User: The target is a nucleotidyl transferase AbiEii/AbiGii toxin family protein from Xanthomonadaceae.

Target sequence: MFSRPHHQRIETLLQGLDASFLADCGCYFAGGTAIALQLGEFRRSDDIDFVCASVEGYRRLREAVFAKGFEALAKRALPLLRPIRADQYGVRCVLGDAQAPVKFEIVREARIALTPGKERIGGVLLLSREDLFAEKLLANTDRGLDRSTLHRDLIDLLVMQMHWGPIPDAAWRKAREAYGESVDKALGQVSELLRQPARLRECLEAMDCDAGTRAALEAQLLGSH

Starting binder: MVYVFPAGFAQPVEVDGIKAFLGLDMEIDDDDPSGRVDLRFNLKYKDKKTGEFRDAVLNATVYNDAAQRAAIEAAEAEALALAAQ

Predicted starting complex, target first:
Amino acid sequence: MFSRPHHQRIETLLQGLDASFLADCGCYFAGGTAIALQLGEFRRSDDIDFVCASVEGYRRLREAVFAKGFEALAKRALPLLRPIRADQYGVRCVLGDAQAPVKFEIVREARIALTPGKERIGGVLLLSREDLFAEKLLANTDRGLDRSTLHRDLIDLLVMQMHWGPIPDAAWRKAREAYGESVDKALGQVSELLRQPARLRECLEAMDCDAGTRAALEAQLLGSH
Amino acid sequence: MVYVFPAGFAQPVEVDGIKAFLGLDMEIDDDDPSGRVDLRFNLKYKDKKTGEFRDAVLNATVYNDAAQRAAIEAAEAEALALAAQ
């Protein structure tokens, strides 16, 4: 059971999804919320993100959404604040209500091969740990320098390493096969931004990061004082 | 309320062995009755001369699904054109 109210609402929404259908389509729970929920809720995360590993699975998903709307993804009625829409990049809607909206997205991942993990949250199958690392390496390369992201992709990568160990070799290989040395360049650039104490503190406060994790990140990025 | 859907994932587009990727961010304002959707296409392409990846952005405002499909096609064409330079 999660302790943060927003994360409890997310778990309730996940429990209403059709986990078997999603897994059959190759859709795995991923992104910042999947990471935060596995790593002790070290920060607030507001969205539900899935990645779809399968060309055929994604086509099946789009056809089901076209035929039935959001009901195709759910085993019971869920609060739907915005209607579902699908294109070749993703399936998107907003769940919940105006007081507690939850963005929902399934993205077709076509840059790297993905595997499911063995664990579930809210009944849905998680992406493998290795591929969660790979996805965050790519995400940091895509958007890590954008201030509006709060540099959360690199922050998540650092916290994942604190809990799970070094970024696996296979995750590095997958990310570099897609983007080459740009992966490494982006990590360096975003790390430099986060080595500014005011910037780091602002980002960690904005994502409601817990005190223990803030202290660990400050020690790692800023060194000892 | 404004909802931003940052896909973050790029789909590969390839021309003559030169890789490009296209990602789509969407911004939707619930308070706007026009059905307006602001699209931001993030293009990542390998510069043919330097071998380095470069970034570009294409923005579009659309009011229906047909316009969105057209904007996607235009962005894919731009990604291919940039990758072929």
């Amino acid at each position: 059971m999660f302790s943060r109210p927003h994360h409890q609402r997310i778990e309730t929404l996940l429990q209403g999804l059709d986990a078997s259908f999603l897994a059959d389509c190759g859709c795995y729970f991923a992104g910042g919320t999947a990471i935060a929920l596995q790593l002790g809720e070290f920060r607030r995360s507001d969205d539900i993100d899935f990645v779809c590993a399968s060309v055929e699975g994604y086509r099946r998903l789009r056809e089901a959404v076209f035929a039935k709307g959001f009901e195709a993804l759910a085993k019971r009625a869920l609060p739907l604040l915005r209607p579902i829409r699908a294109d070749q990049y993703g399936v998107r809607c907003v769940l919940g209500d105006a007081q507690a909206p939850v963005k929902f997205e399934i993205v077709r991942e076509a840059r790297i091969a993905l595997t499911p993990g063995k664990e579930r949250i809210g009944g849905v199958l998680l992406l493998s740990r290795e591929d969660l690392f790979a996805e965050k390496l790519l995400a940091n390369t895509d958007r890590g320098l954008d201030r509006s992201t709060l540099h959360r992709d690199l922050i998540d990568l650092l916290v994942m390493q604190m809990h799970w160990g070094p970024i696996p070799d296979a995750a590095w290989r997958k990310a570099r096969e897609a983007y080459g040395e740009s992966v490494d360049k982006a990590l360096g650039q975003v790390s430099e931004l986060l080595r500014q104490p005011a910037r780091l503190r602002e980002c960690l406060e904005a994502m409601d990061c817990d005190a223990g994790t803030r202290a660990a990140l400050e020690a790692q990025l800023l060194g000892s004082h | 309320m404004v909802y931003v859907f940052p896909a973050g994932f790029a789909q590969p587009v390839e021309v003559d062995g030169i890789k490009a990727f296209l990602g789509l961010d969407m911004e939707i304002d619930d308070d706007d009755p026009s059905g307006r959707v602001d699209l931001r296409f993030n293009l990542k392409y390998k510069d043919k001369k330097t071998g380095e990846f470069r970034d570009a952005v294409l923005n579009a405002t659309v009011y229906n699904d047909a316009a969105q499909r057209a904007a996607i096609e235009a962005a894919e064409a731009e990604a291919l054109a940039l990758a072929a330079q």

All structures and binding effects here are computed predictions, not measurements. What does the binder substitution K44G do?

Reply: It is predicted to be very harmful. K44, on the binder's fourth strand, lies against target Y179, and with glycine there the model finds no reliable binding mode. Lysine's long hydrocarbon stem probably covers the tyrosine ring, which glycine cannot do.

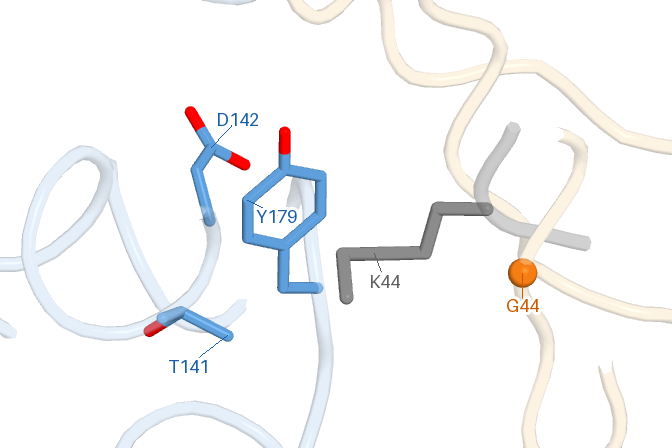
K44G overlaid on the parent's pose near target T141, D142 and Y179, with the old side chain gray, the new one orange and target residues blue. Dashes in these pictures mark polar contacts in a single prediction; the discussion ignores those that don't recur across predictions.

User: What about F21I, on the third strand?

Reply: The variant is far less likely to bind, by the model. Binder F21 rests against target R111, A178 and Y179, whereas the isoleucine version cannot be placed with confidence. Hydrophobicity alone seems insufficient where a flat ring can meet arginine and tyrosine.

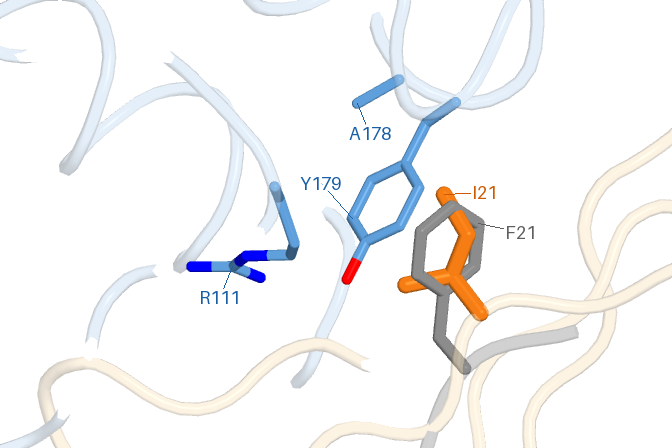
F21I overlaid on the parent's pose, beside target R111, A178 and Y179.

User: And L24R with I28K, on the same strand?

Reply: Predicted binding is much weaker. In the parent sequence, L24 touches target Y89 and makes a backbone hydrogen bond to target R92, while I28 meets target R82. The variant has no dependable pose. Added positive charges near those arginines may be repelled, though neither substitution is tested alone.

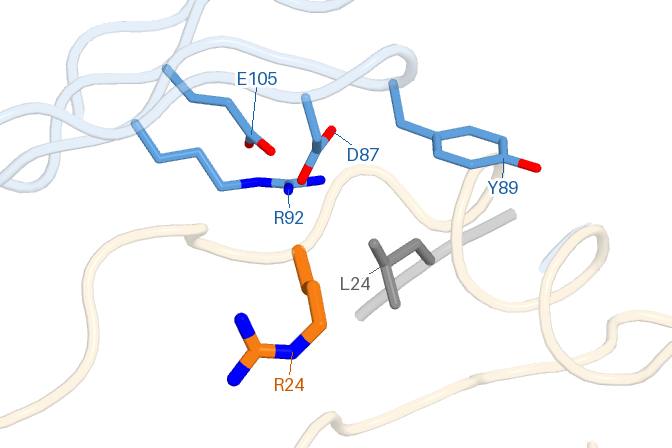
L24R overlaid on the parent's pose, among target D87, Y89, R92 and E105.

User: How does A7F with E76D fare?

Reply: This step is predicted to be very harmful, leaving no convincing complex. Binder A7, in a loop, only grazes target R92, E105 and V107, while E76, on the binder's helix, hydrogen-bonds to target Q88 and Y89. Phenylalanine might crowd the loop, or the shorter aspartate might fail to reach its partners.

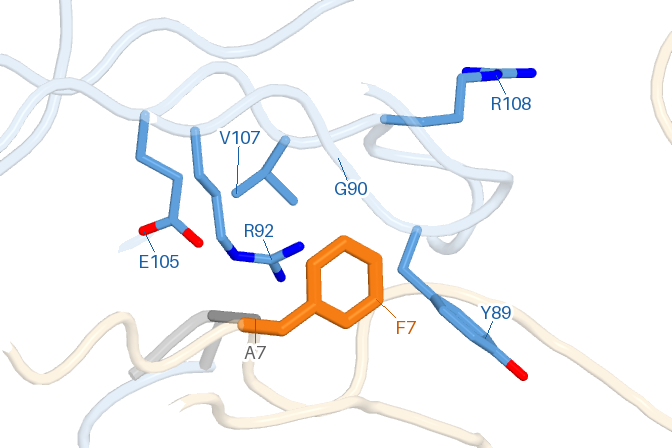
A7F with target Y89, R92, E105 and V107.

User: What does G8N do in that loop?

Reply: It is predicted to be harmless, with no clear gain. Binder G8 brushes target D142, whereas asparagine settles against target V107. An added contact need not improve a design, and the parent sequence keeps glycine.

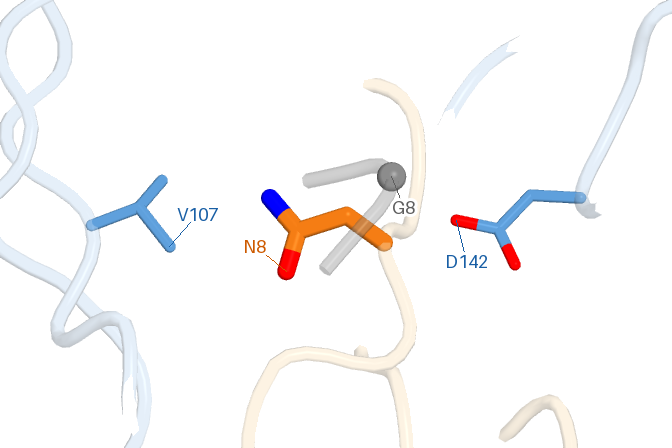
G8N with target V107 and D142.

User: What happens with K44T?

Reply: The binder is predicted to bind far more weakly. As with glycine, the packing on target Y179 gives way to an uncertain placement. Threonine is short and branched, so both results suggest that this position needs reach.

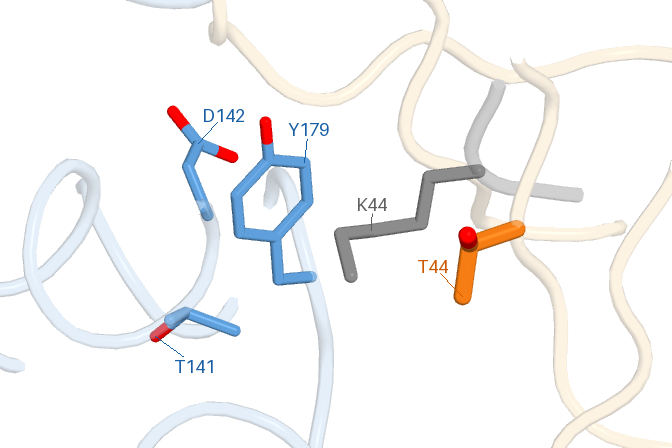
K44T overlaid on the parent's pose, near target T141, D142 and Y179.

User: And F53G together with E76N?

Reply: By the model, binding becomes much less likely, and no trustworthy pose emerges. Glycine removes the ring that the binder's fifth strand sets against target Y179. Asparagine shortens and neutralizes the side chain that bonds to target Q88 and Y89. Either loss could be responsible.

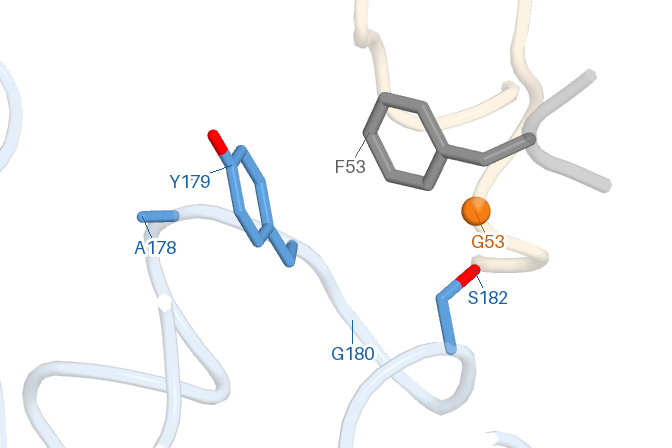
F53G with target A178, Y179, G180 and S182.

User: What about Y3L with F53R?

Reply: The pair is predicted to be very harmful. Y3, on the binder's first strand, lies against target R82, V94 and P101, and binder F53 against target Y179. With both rings replaced, the model cannot settle on a complex. Lost aromatic packing at either site is a plausible cause.

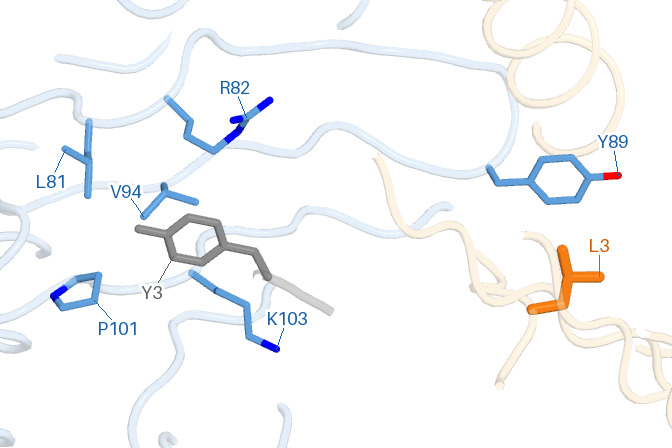
Y3L overlaid on the parent's pose, near target R82, V94, P101 and K103.

User: How about P6N with F21V?

Reply: This variant is predicted to bind much more weakly, with no reliable arrangement on the target. Binder P6 only skims target K103, E105 and R143. Valine at binder position 21 resembles the earlier isoleucine and probably covers target R111 and Y179 poorly, although losing proline's rigidity may also matter.

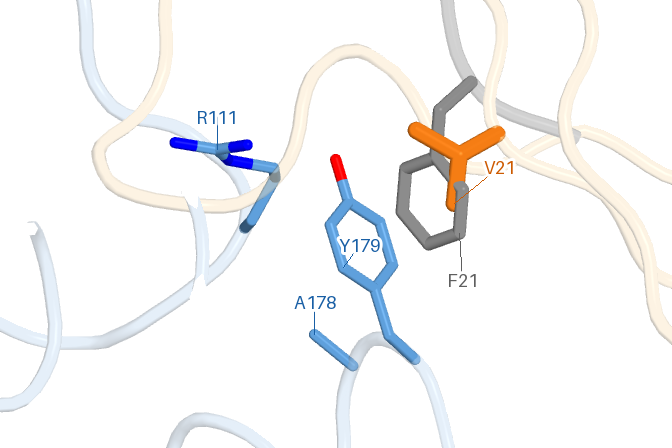
F21V overlaid on the parent's pose, beside target R111, A178 and Y179.

User: What do Q11K, on the second strand, and R69E, on the helix, do together?

Reply: They are predicted to be helpful, and both enter the parent sequence. Binder K11 still lies against target Y89 but lacks glutamine's hydrogen bond to the backbone of target Q88. Neither R69 nor E69 holds a steady contact with the target here, so the contacts do not explain the gain.

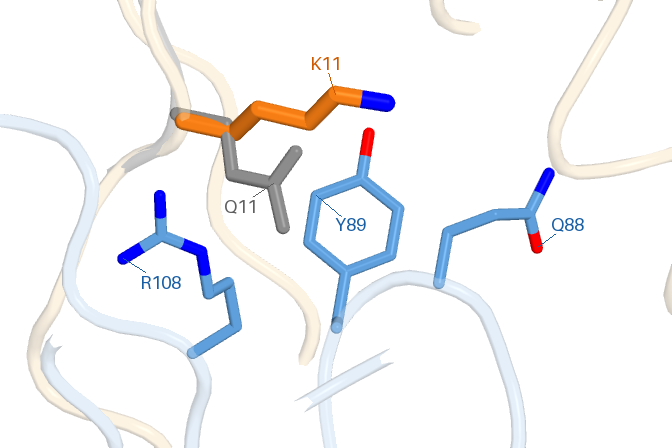
Q11K with target Q88, Y89 and R108.

User: What about F5W with F21W?

Reply: Predicted binding is weaker, so both phenylalanines stay. Binder W5 keeps target R92 and C93 and trades K103 for V94 and E105. Binder W21 keeps its neighbors, adding target A110 and a hydrogen bond to the backbone of A178. Elsewhere, binder E69 gains a salt bridge to target R62, but binder L24 loses its backbone bond to target R92. The larger rings may shift the binder's sheet out of place.

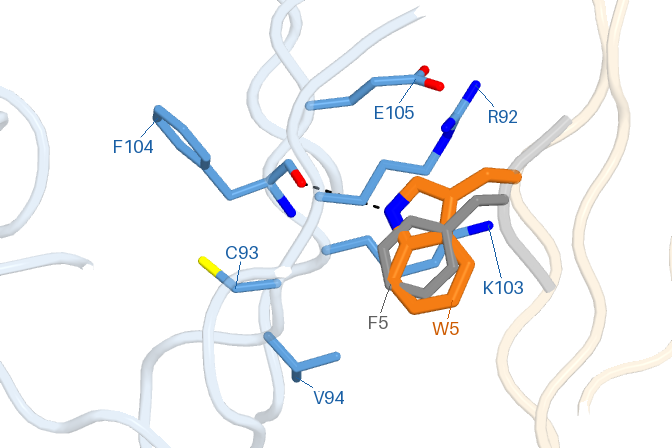
F5W with target R92, C93, V94, K103 and E105.

User: And F9E in the loop, with V37W on the fourth strand?

Reply: This step is predicted to be very harmful. Binder F9 only brushes target R111 and D142, while E9 lies against target V107, and binder W37 presses closer to target R85. Meanwhile binder D30 loses its packing on target R82, and binder Q68 its hydrogen bond to target R85. A charge against valine, or bulk beside that arginine, could be the cost.

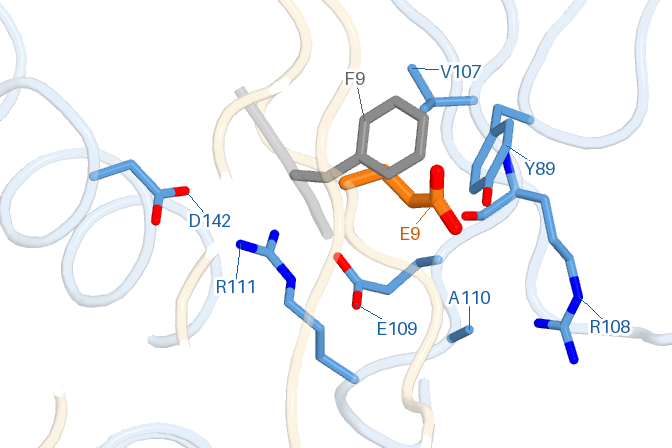
F9E with target V107, E109, R111 and D142.

User: How does G8Y with E76I compare?

Reply: It is less likely to bind, by the model. Binder Y8 reaches target V107, but I76 cannot make glutamate's hydrogen bond to target Y89. Binder L24 also loses its hold on target Y89 and R92. New contacts, including binder E73 bonding to target Q88, apparently fail to compensate.

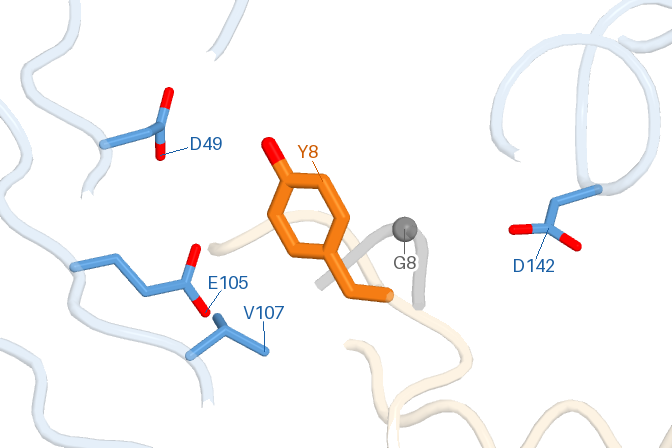
G8Y with target D49, E105, V107 and D142.

User: What about A7S with F9V?

Reply: The design is predicted to bind more tightly and becomes the parent sequence. Binder S7 touches the target only lightly, as alanine does, while V9 nestles against target V107 and E109. Binder A10 gains a backbone hydrogen bond to target R111, and binder K44 meets target D142, though binder Y3 and F21 lose some packing. Compact valine may seat the loop better, but serine's share cannot be separated out.

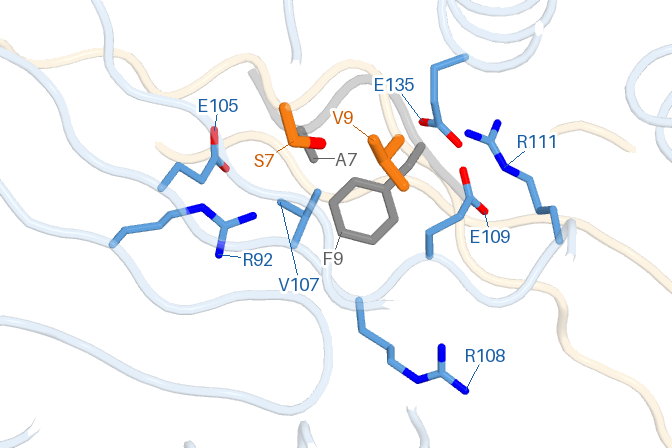
F9V and A7S with target R92, E105, V107, E109 and R111.

User: What does K11Q do?

Reply: It is predicted to be helpful and is carried forward. The restored glutamine stays against target Y89 and now hydrogen-bonds to the backbone of target R108, a good partner for a neutral amide. Binder E69 also gains a salt bridge with target R62 and a backbone hydrogen bond to target Q88. This hints that R69E supplies the earlier paired gain, although the loop now differs.

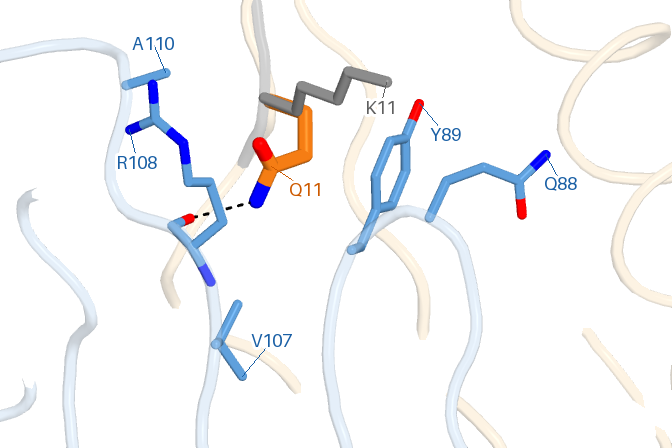
K11Q with target Q88, Y89 and R108.

User: And K44R with E69D?

Reply: The pair is predicted to be harmful, despite preserving both charges. Binder R44 still lies on target Y179, but D69 merely grazes target D87, giving up glutamate's links to target R62 and Q88. The shorter acid is the likelier cause, though the arginine may contribute.

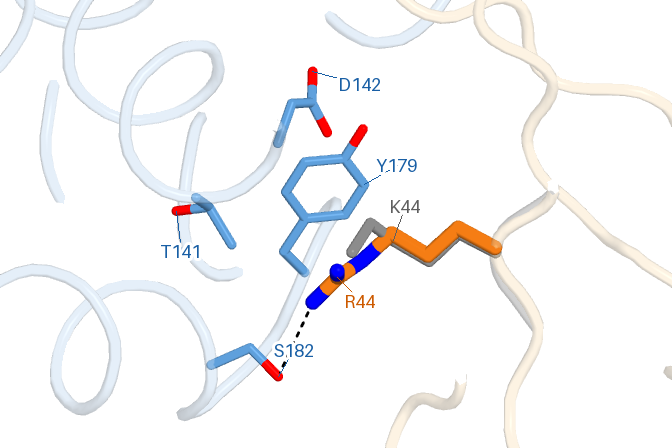
K44R with target T141, D142, Y179 and S182.

User: What about V9Y with E76F?

Reply: Binding is far less likely, by the model. Binder Y9 keeps target V107 and exchanges E109 for V51 and E135. Binder F76 leans on target Q88 but cannot hydrogen-bond to target Y89, and binder E69 and I72 both lose contact with Q88. The new rings may displace the helix, the loop or both.

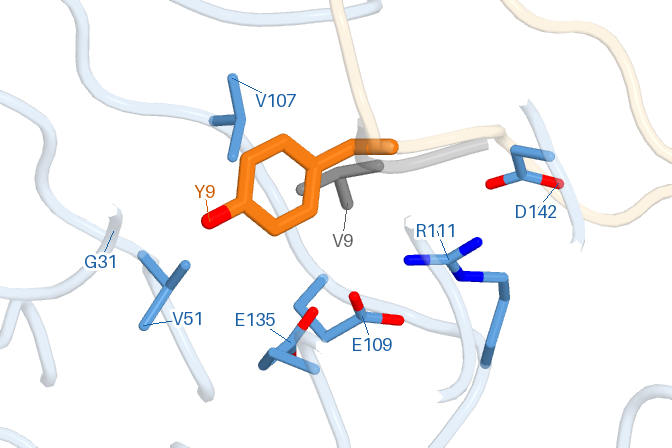
V9Y with target V51, V107, E109 and E135.

User: Which design is best overall?

Reply: It is the parent sequence after K11Q, which differs from the start by A7S, F9V and R69E. It is predicted to bind far more tightly than the start, with a confidently modelled interface.

Final binder: MVYVFPSGVAQPVEVDGIKAFLGLDMEIDDDDPSGRVDLRFNLKYKDKKTGEFRDAVLNATVYNDAAQEAAIEAAEAEALALAAQ

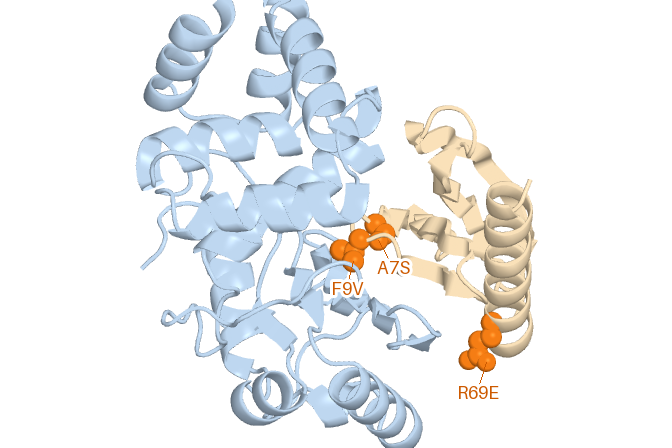
The final complex, with the target pale blue, the binder pale orange and side chains that differ from the start as orange spheres.

User: What does this target want from a binder?

Reply: The predictions favor surrounding target Y179 with binder F21, K44 and F53. Single substitutions support a ring at 21 and a long side chain at 44, while the evidence for F53 comes only from pairs. On the binder's first strand, aromatic Y3 and F5 cover target R82, V94, P101, R92 and K103, and binder V4 adds a backbone hydrogen bond.

Around target Y89, the favored design places hydrophobic L22, L24 and I72, with glutamine preferred over lysine at 11. Its loop carries small residues, S7 and V9, with the valine against target V107. Binder acids D30, D65 and E69 pair with target R82, R85 and R62, respectively, and binder E76 hydrogen-bonds to target Y89.

The predictions disfavor short side chains at binder position 44 and branched aliphatic ones at 21. With less certainty, because these substitutions come in pairs, they also disfavor positive charges at 24 and 28, tryptophans at 5 and 21, glutamate or tyrosine at 9, shortening E69 and replacing E76.